# Varying a minibinder against DnaK

The target was the bacterial molecular chaperone DnaK.

Target sequence: MADDLTDAQHDALADKLHALEAALEAQLGSATGDGRPVALDTAFGRVSRVDAIQQQQMVKATRHRAQGRLIQVRAALDRVAAGDYGDCARCGDPIGFGRLDARPETPLCVGCQGEAEARRR

Starting binder: MSREERRELRKRELRMGQEAFRRAYRPLREEGEAEVTVRDPETGEPVDIYMELQGIDDEGNYHLTAEVSQGDRTQPIQFVVVLDDEEKRRLAR

Modelled complex:
């Protein structure tokens, strides 16, 4: 079983979550300006239009990933406010600093994450 | 209350939330909110659990907020439910 967070670790992770929320919100706000039609230049005629469609699809996929990550970040910040941050949102066991340092928004301990991954297979 | 006692209380509330979610799967999916009564496994007393589905993350896990009401106490919790494909199909019926 992982150890509880120290107060310093907790506060550092909460700071990382706030920064991450701001970065994701900025990323999602800037994506609204990336819907430009294909820029025609002499090197890319009809190929440039196909490339712009591909770019638009990648922008949509990147935005979707950012939206999903933001859900987890906001849920983690809610746990900080409630005093529950650091414990698994499924089973209640400690997640541990090492795992949270790598991904502060993760809601699950390694055991529950492993079960979630096994269930998708 | 000690940290360990608070953790054990939260674990019990999470277990009740897991049961409540499964009993109310369809209205949660269809309406986004539901209320059910479960029994506290320690005391046998009825516990009312009002839930709101906050979203489904990119791993397919369900994020819930809930109010756990027992007697005059109401305790907010949030929790995550992990379902496999067989459970999803069974609960969707």
């Amino acid at each position: 079983m992982a150890d509880d967070l120290t107060d310093a670790q907790h506060d550092a992770l909460a700071d990382k979550l706030h920064a991450l929320e701001a970065a994701l919100e900025a990323q999602l706000g800037s994506a609204t300006g990336d819907g430009r039609p294909v820029a025609l230049d002499t090197a890319f005629g009809r190929v440039s239009r196909v490339d712009a469609i591909q770019q638009q699809q990648m922008v949509k996929a990147t935005r979707h990933r950012a939206q999903g990550r933001l859900i987890q970040v906001r849920a983690a910040l809610d746990r900080v406010a409630a005093g529950d941050y650091g414990d698994c949102a499924r089973c209640g066991d400690p997640i541990g600093f090492g795992r949270l340092d790598a991904r502060p928004e993760t809601p699950l301990c390694v055991g529950c994450q492993g079960e979630a991954e096994a269930r998708r297979r | 209350m000690s940290r360990e006692e608070r953790r054990e209380l939260r674990k019990r509330e999470l277990r009740m939330g897991q049961e409540a979610f499964r009993r109310a799967y369809r209205p949660l999916r269809e309406e986004g909110e539901a209320e059910v009564t479960v029994r506290d496994p320690e005391t046998g007393e009825p516990v009312d659990i009002y839930m709101e589905l906050q979203g489904i993350d990119d791993e397919g896990n369900y994020h819930l907020t809930a109010e756990v009401s027992q007697g005059d106490r109401t305790q907010p919790i949030q929790f995550v439910v992990v379902l496999d494909d067989e459970e999803k199909r069974r609960l969707a019926r």

All structures and effects on binding described here were computed, not measured in a laboratory.

## The first helix and the fourth strand

The first variant changed binder Arg6 to Pro, Leu14 to Met and Gln18 to Lys. Arg6 had paired with target Asp84, Leu14 had rested on Ala89 and Cys91, and Gln18 had grazed Arg90. The predicted consequence for complex formation was a large loss. No reliable pose emerged, perhaps because proline removed a salt bridge and strained the helix.

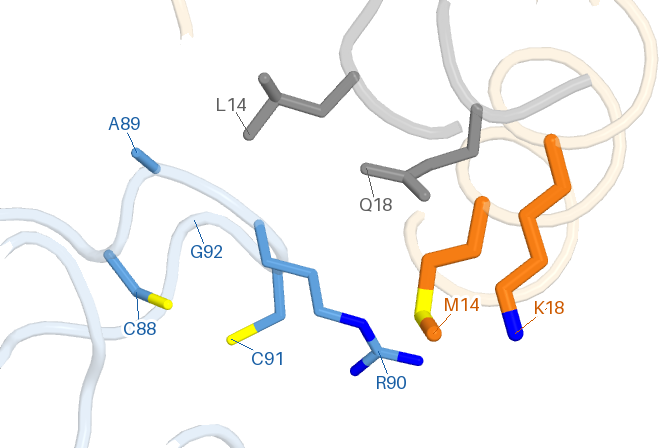
Leu14 to Met and Gln18 to Lys overlaid on the baseline pose near target Ala89, Arg90 and Cys91, with old side chains gray, new ones orange and target residues blue. Throughout, dashed lines are the polar contacts of just the one model drawn; the text goes by what most predictions agree on, which may be fewer bonds.

Next came Arg10 to Ile, Phe79 to Met and Val82 to Lys. Arg10 had bonded to target Asp84 and the Cys88 backbone, Phe79 had brushed Ala89, and Val82 had lain against Arg90 and Ala116. Relative to the baseline, the modelled association weakened greatly. The binder shifted, leaving all three new residues in marginal contact. Isoleucine could not replace the polar bonds, and lysine probably suited the arginine-rich surroundings poorly.

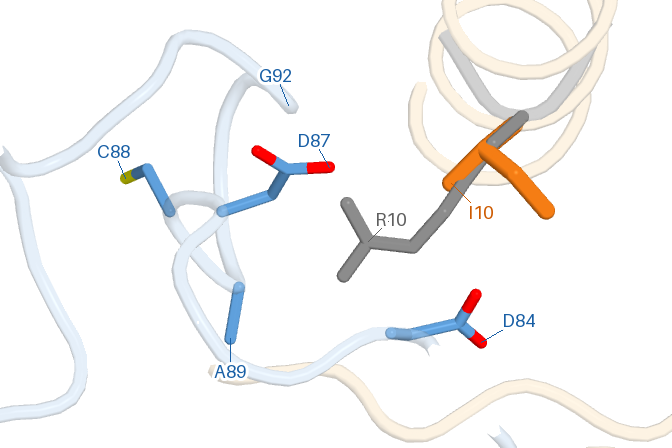
Arg10 to Ile near target Asp84, Asp87 and Cys88.

Leu14 to Ile, at the Ala89 and Cys91 contact, was combined with Gly60 to Glu and Asp85 to Glu, where neither original residue had steadily touched the target. With these swaps the design was predicted to bind more strongly, and it became the baseline. Ile14 only skimmed the target's loop and Glu60 grazed Arg120, but binder Arg10 gained a salt bridge to Asp87 and Asp57 reached Ile71. Other contacts disappeared, and no single swap could be credited.

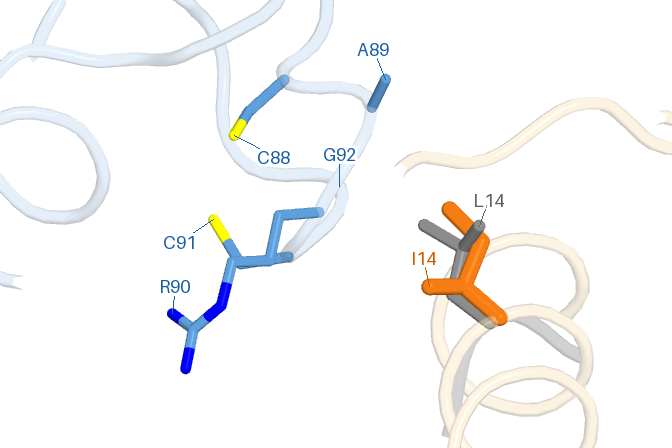
Leu14 to Ile beside target Cys88 through Gly92.

## The edges of the interface

Gln18 to Trp, Glu60 to Ala and Asn61 to Ser replaced light contacts with, respectively, target Arg90, Arg120, and Gln72, Pro107 and Leu108. The computed result was a loss in binding. Trp18 settled against Arg90, while Ala60 and Ser61 made only glancing contacts. The previous gains at target Asp87 and Ile71 vanished, which may have outweighed the tryptophan's packing.

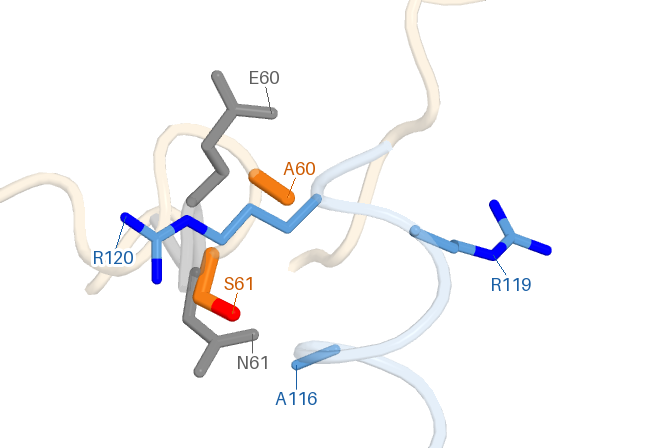
Asn61 to Ser and Glu60 to Ala near target Ala116 and Arg120, with the old binder overlaid on the new pose.

Another variant changed Ile14 to Gln, beside target Cys88 and Ala89, and binder Asp84 to Phe, against target Arg119. Predicted association fell far below the baseline, and the binder could not be placed reliably. Either a polar group at 14 or the lost acid could have been responsible.

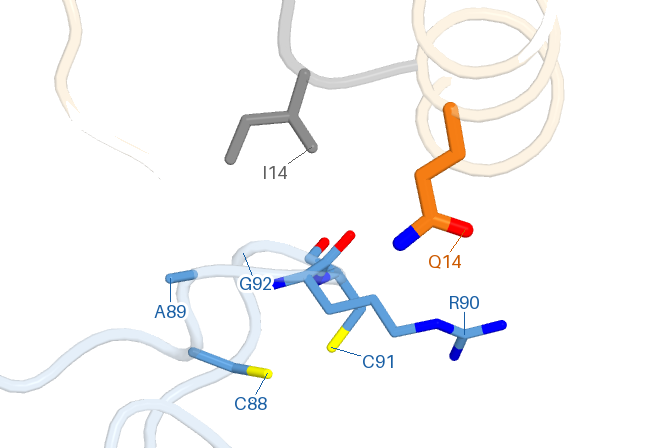
Ile14 to Gln overlaid on the baseline pose beside target Cys88 through Gly92.

Asp58 to Asn, Glu60 to Ala and Val80 to Glu followed. Asp58 had touched target Gly68, Glu60 had grazed Arg120, and Val80 had lain on Ala89, joined to it by a backbone hydrogen bond. The design came out a much weaker predicted binder. Asn58 and Ala60 leaned on Arg120, and binder Glu59 lost its bonds to Gln72 and Arg120. Glu80 kept the backbone bond but put a charge against nonpolar Ala89, Pro107 and Leu108, a likely cost.

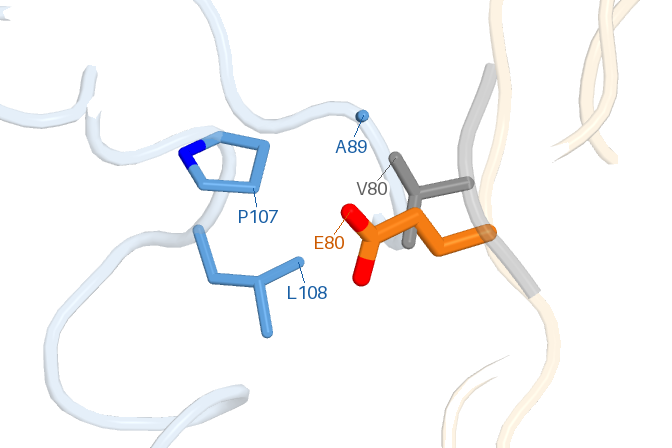
Val80 to Glu among target Ala89, Pro107 and Leu108.

## The target's acidic loop and Arg79

Arg10 to Ser altered the binder's partner for target Asp84 and Asp87. With it came Ile56 to Phe, which had brushed Ile71, and Val82 to Ala, which had rested on Ala116. The predicted effect on the complex was a loss. Ser10 made no lasting contact, Phe56 gained nothing, and Ala82 scarcely reached Ala116. Shortening the side chains at 10 and 82 plausibly left too little to hold on with.

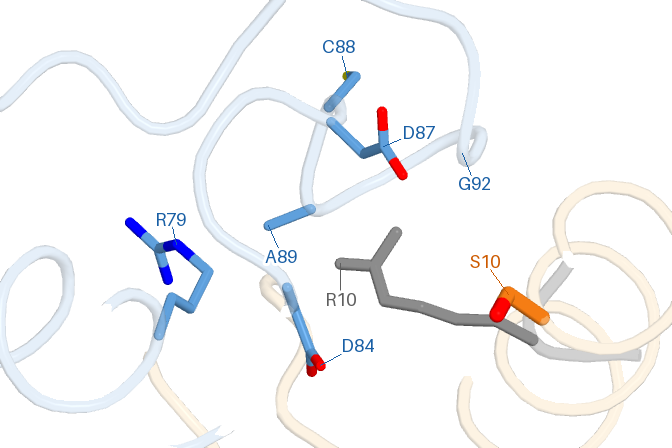
Arg10 to Ser near target Asp84 and Asp87.

Lys11 to Ala and Gln78 to Glu came next. Lys11 had paired with target Asp93, and Gln78 had bonded to the backbone of Asp78 and Arg79. Modelled association stayed about level with the baseline, which was kept. Ala11 gave up its salt bridge while Glu78 formed one with Arg79, so the swaps may have offset each other.

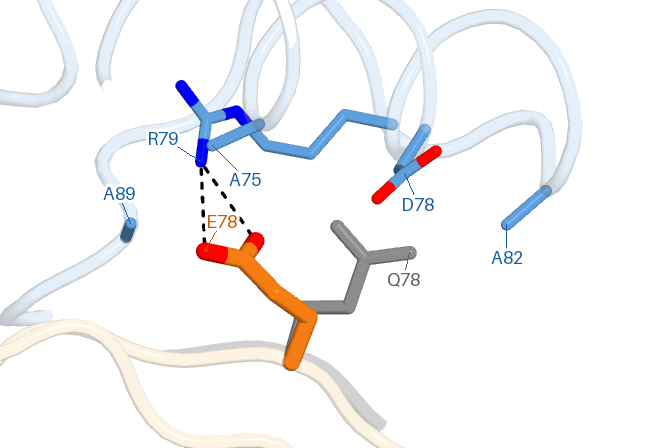
Gln78 to Glu beside target Asp78 and Arg79.

The same Gln78 to Leu was then tried with Gln18 to Asn, near target Arg90, and Arg7 to Lys, where arginine had bridged Asp4 and Asp87 and touched Pro94. The design was predicted to bind much like the baseline and was not adopted. Lys7 preserved the salt bridges, Asn18 still grazed Arg90, and Leu78 lay against Asp78 and Arg79. The glutamine's hydrogen bonds appeared dispensable.

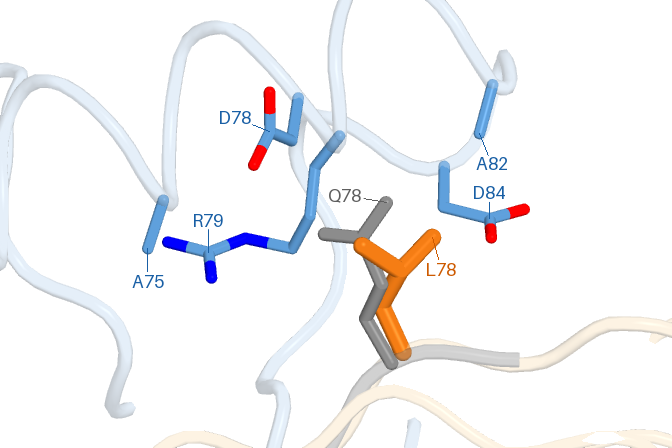
Gln78 to Leu beside target Asp78 and Arg79.

## The binder's loop at 58 and 59

Gln18 to Asp, again near target Arg90, accompanied Asp58 to Val and Glu59 to Asn. Asp58 had touched Gly68, while Glu59 had bonded to Gln72 and, through its backbone, to Arg120. The computed outcome was a loss in binding. Asp18 lost contact, and Val58 lay against Arg65 and Gly68. The shorter, neutral Asn59 made only faint contacts, suggesting that the glutamate had helped anchor this loop.

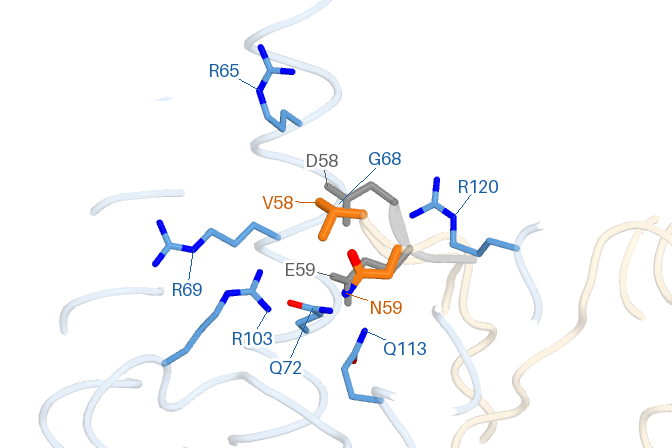
Asp58 to Val and Glu59 to Asn near target Arg65, Gly68, Gln72 and Arg120.

Asp58 to His, at the Gly68 contact, was paired with Lys88 to Arg, which had had no steady target partner. Relative to the baseline, predicted association strengthened, and both swaps were carried forward. His58 spread across Arg65, Gly68 and Arg69 and hydrogen-bonded to the Arg69 backbone. Its flat, polar ring probably suited the space over the glycine. Binder Arg88 still made no steady contact, so histidine was the likelier contributor, though it was not tested alone.

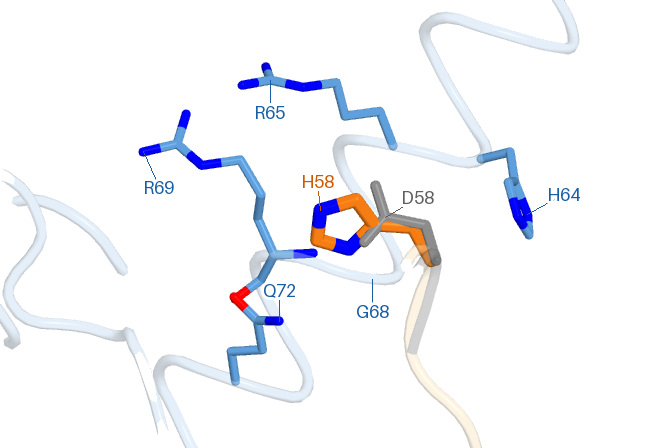
Asp58 to His beside target Arg65, Gly68 and Arg69.

## Charged and polar contacts across the interface

Arg10 to Gln changed the residue bridging target Asp84 and Asp87, while binder Asp84 to Glu lengthened the one resting on Arg119. The design was expected to bind about as well as the baseline, which stayed. Gln10 merely brushed the aspartates, and Glu84 took over the Arg119 salt bridge from binder Glu87. The contacts did not readily explain why losing Arg10 cost so little here.

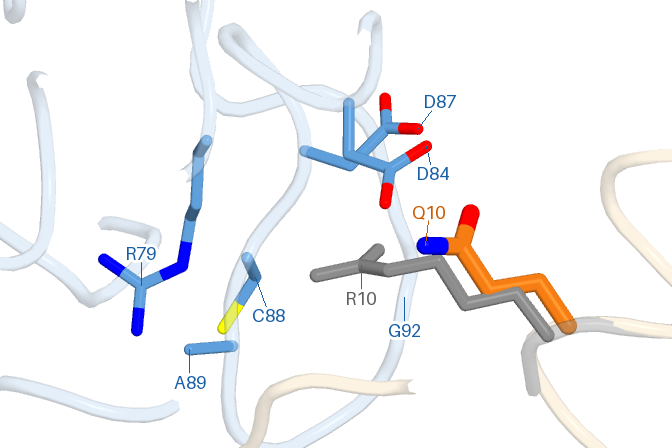
Arg10 to Gln near target Asp84 and Asp87.

Arg7 to Leu, His58 to Trp and Glu59 to Thr were made together. Arg7 had paired with target Asp4 and Asp87, His58 had bonded to Arg69, and Glu59 had engaged Gln72, Arg103 and Arg120. The predicted consequence was a large loss. Leu7 and Thr59 hardly reached the target, and Trp58 moved to His64 and Arg65 without the hydrogen bond. Removing polar anchors at both ends of the interface was the likely cause.

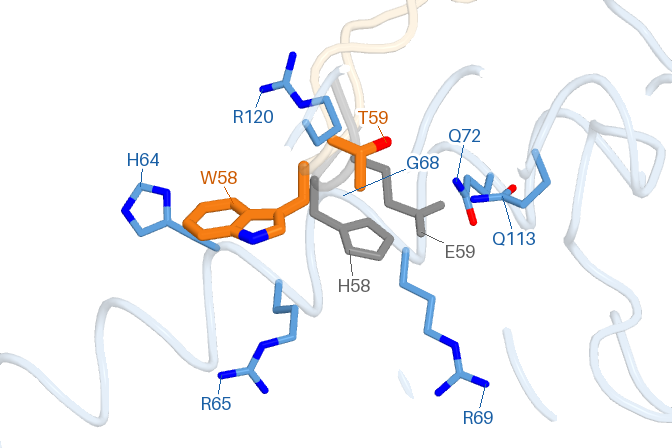
His58 to Trp and Glu59 to Thr near target His64, Arg65, Gln72 and Arg120.

Arg10 to Glu and His58 to Asp put acids at the contacts with target Asp84 and Asp87 and with Arg65, Gly68 and Arg69. Against the baseline, modelled association weakened sharply, leaving no trustworthy pose. Aspartate at 58 had been workable earlier, so suspicion fell on repulsion between Glu10 and the target's aspartates.

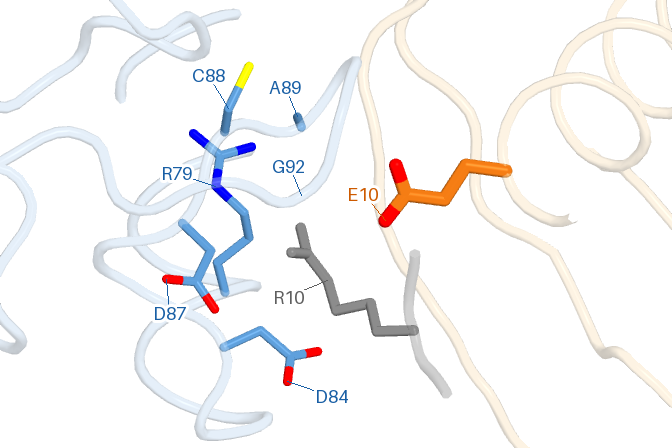
Arg10 to Glu overlaid on the baseline pose near target Asp84 and Asp87.

Gln78 to Met replaced hydrogen bonds to target Ala75 and Arg79, and binder Asp84 to Phe revisited the Arg119 contact. The result was a binder of about the same predicted strength, and the baseline stood. Met78 lay along Asp78 and Arg79, and Phe84 against Arg119, so packing seemed sufficient at both sites. In hindsight this implicated Gln14 in the earlier Phe84 variant, although the baselines differed.

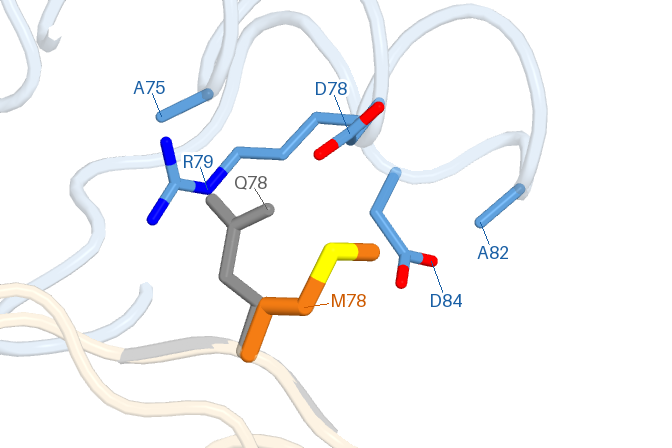
Gln78 to Met beside target Ala75, Asp78 and Arg79.

Lys11 to Thr, Gln18 to Asp and His58 to Thr altered the salt bridge to target Asp93, the light touch on Arg90 and the contact around Gly68. The computed effect was a large loss, with no dependable placement of the binder. Since Ala11 had been tolerated, the missing salt bridge seemed an insufficient explanation. Loss of the histidine ring, or threonine's poor fit in a helix, may have contributed.

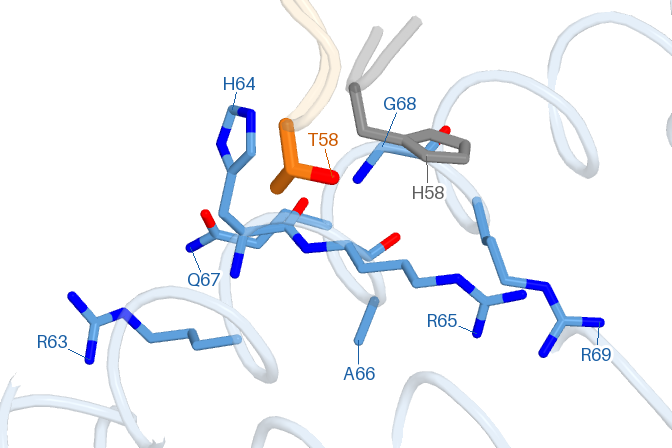
His58 to Thr overlaid on the baseline pose near target Arg65, Gly68 and Arg69.

## The whole interface

The best design carried Leu14 to Ile, Asp58 to His, Gly60 to Glu, Asp85 to Glu and Lys88 to Arg. It was predicted to bind far better than the start, with a confidently modelled interface.

Final binder: MSREERRELRKREIRMGQEAFRRAYRPLREEGEAEVTVRDPETGEPVDIYMELQGIDHEENYHLTAEVSQGDRTQPIQFVVVLDEEERRRLAR

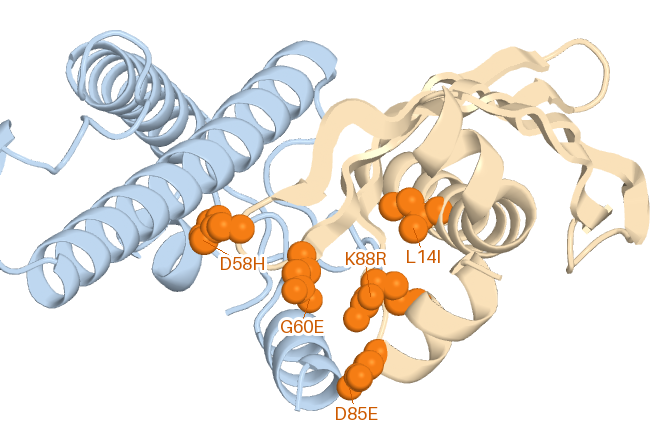
The final complex, with the target pale blue, the binder pale orange and the changed side chains as orange spheres.

Because swaps always came in groups, the preferences at individual positions remained inferences. The predictions favored positive charge on the binder's first helix, facing target Asp4, Asp84, Asp87 and Asp93. Arginine or lysine served at 7, and arginine at 10, though Gln10 and Ala11 were each tolerated in one combination. Isoleucine was favored at 14.

Across the interface, they favored His58 over target Gly68, Asp57 against Ile71 and Gln72, and Glu59 reaching Gln72, Arg103 and Arg120. Glu60 was worth keeping, as both variants with alanine there fared worse. Small nonpolar valines suited 80 and 82, against target Ala89 and Ala116, while binder positions 78 and 84 accepted either acidic or hydrophobic side chains.

The changes to avoid, on these predictions, were proline in the first helix, an acid at 10, glutamine at 14, charges at 80 or 82, replacing His58, and shortening Glu59.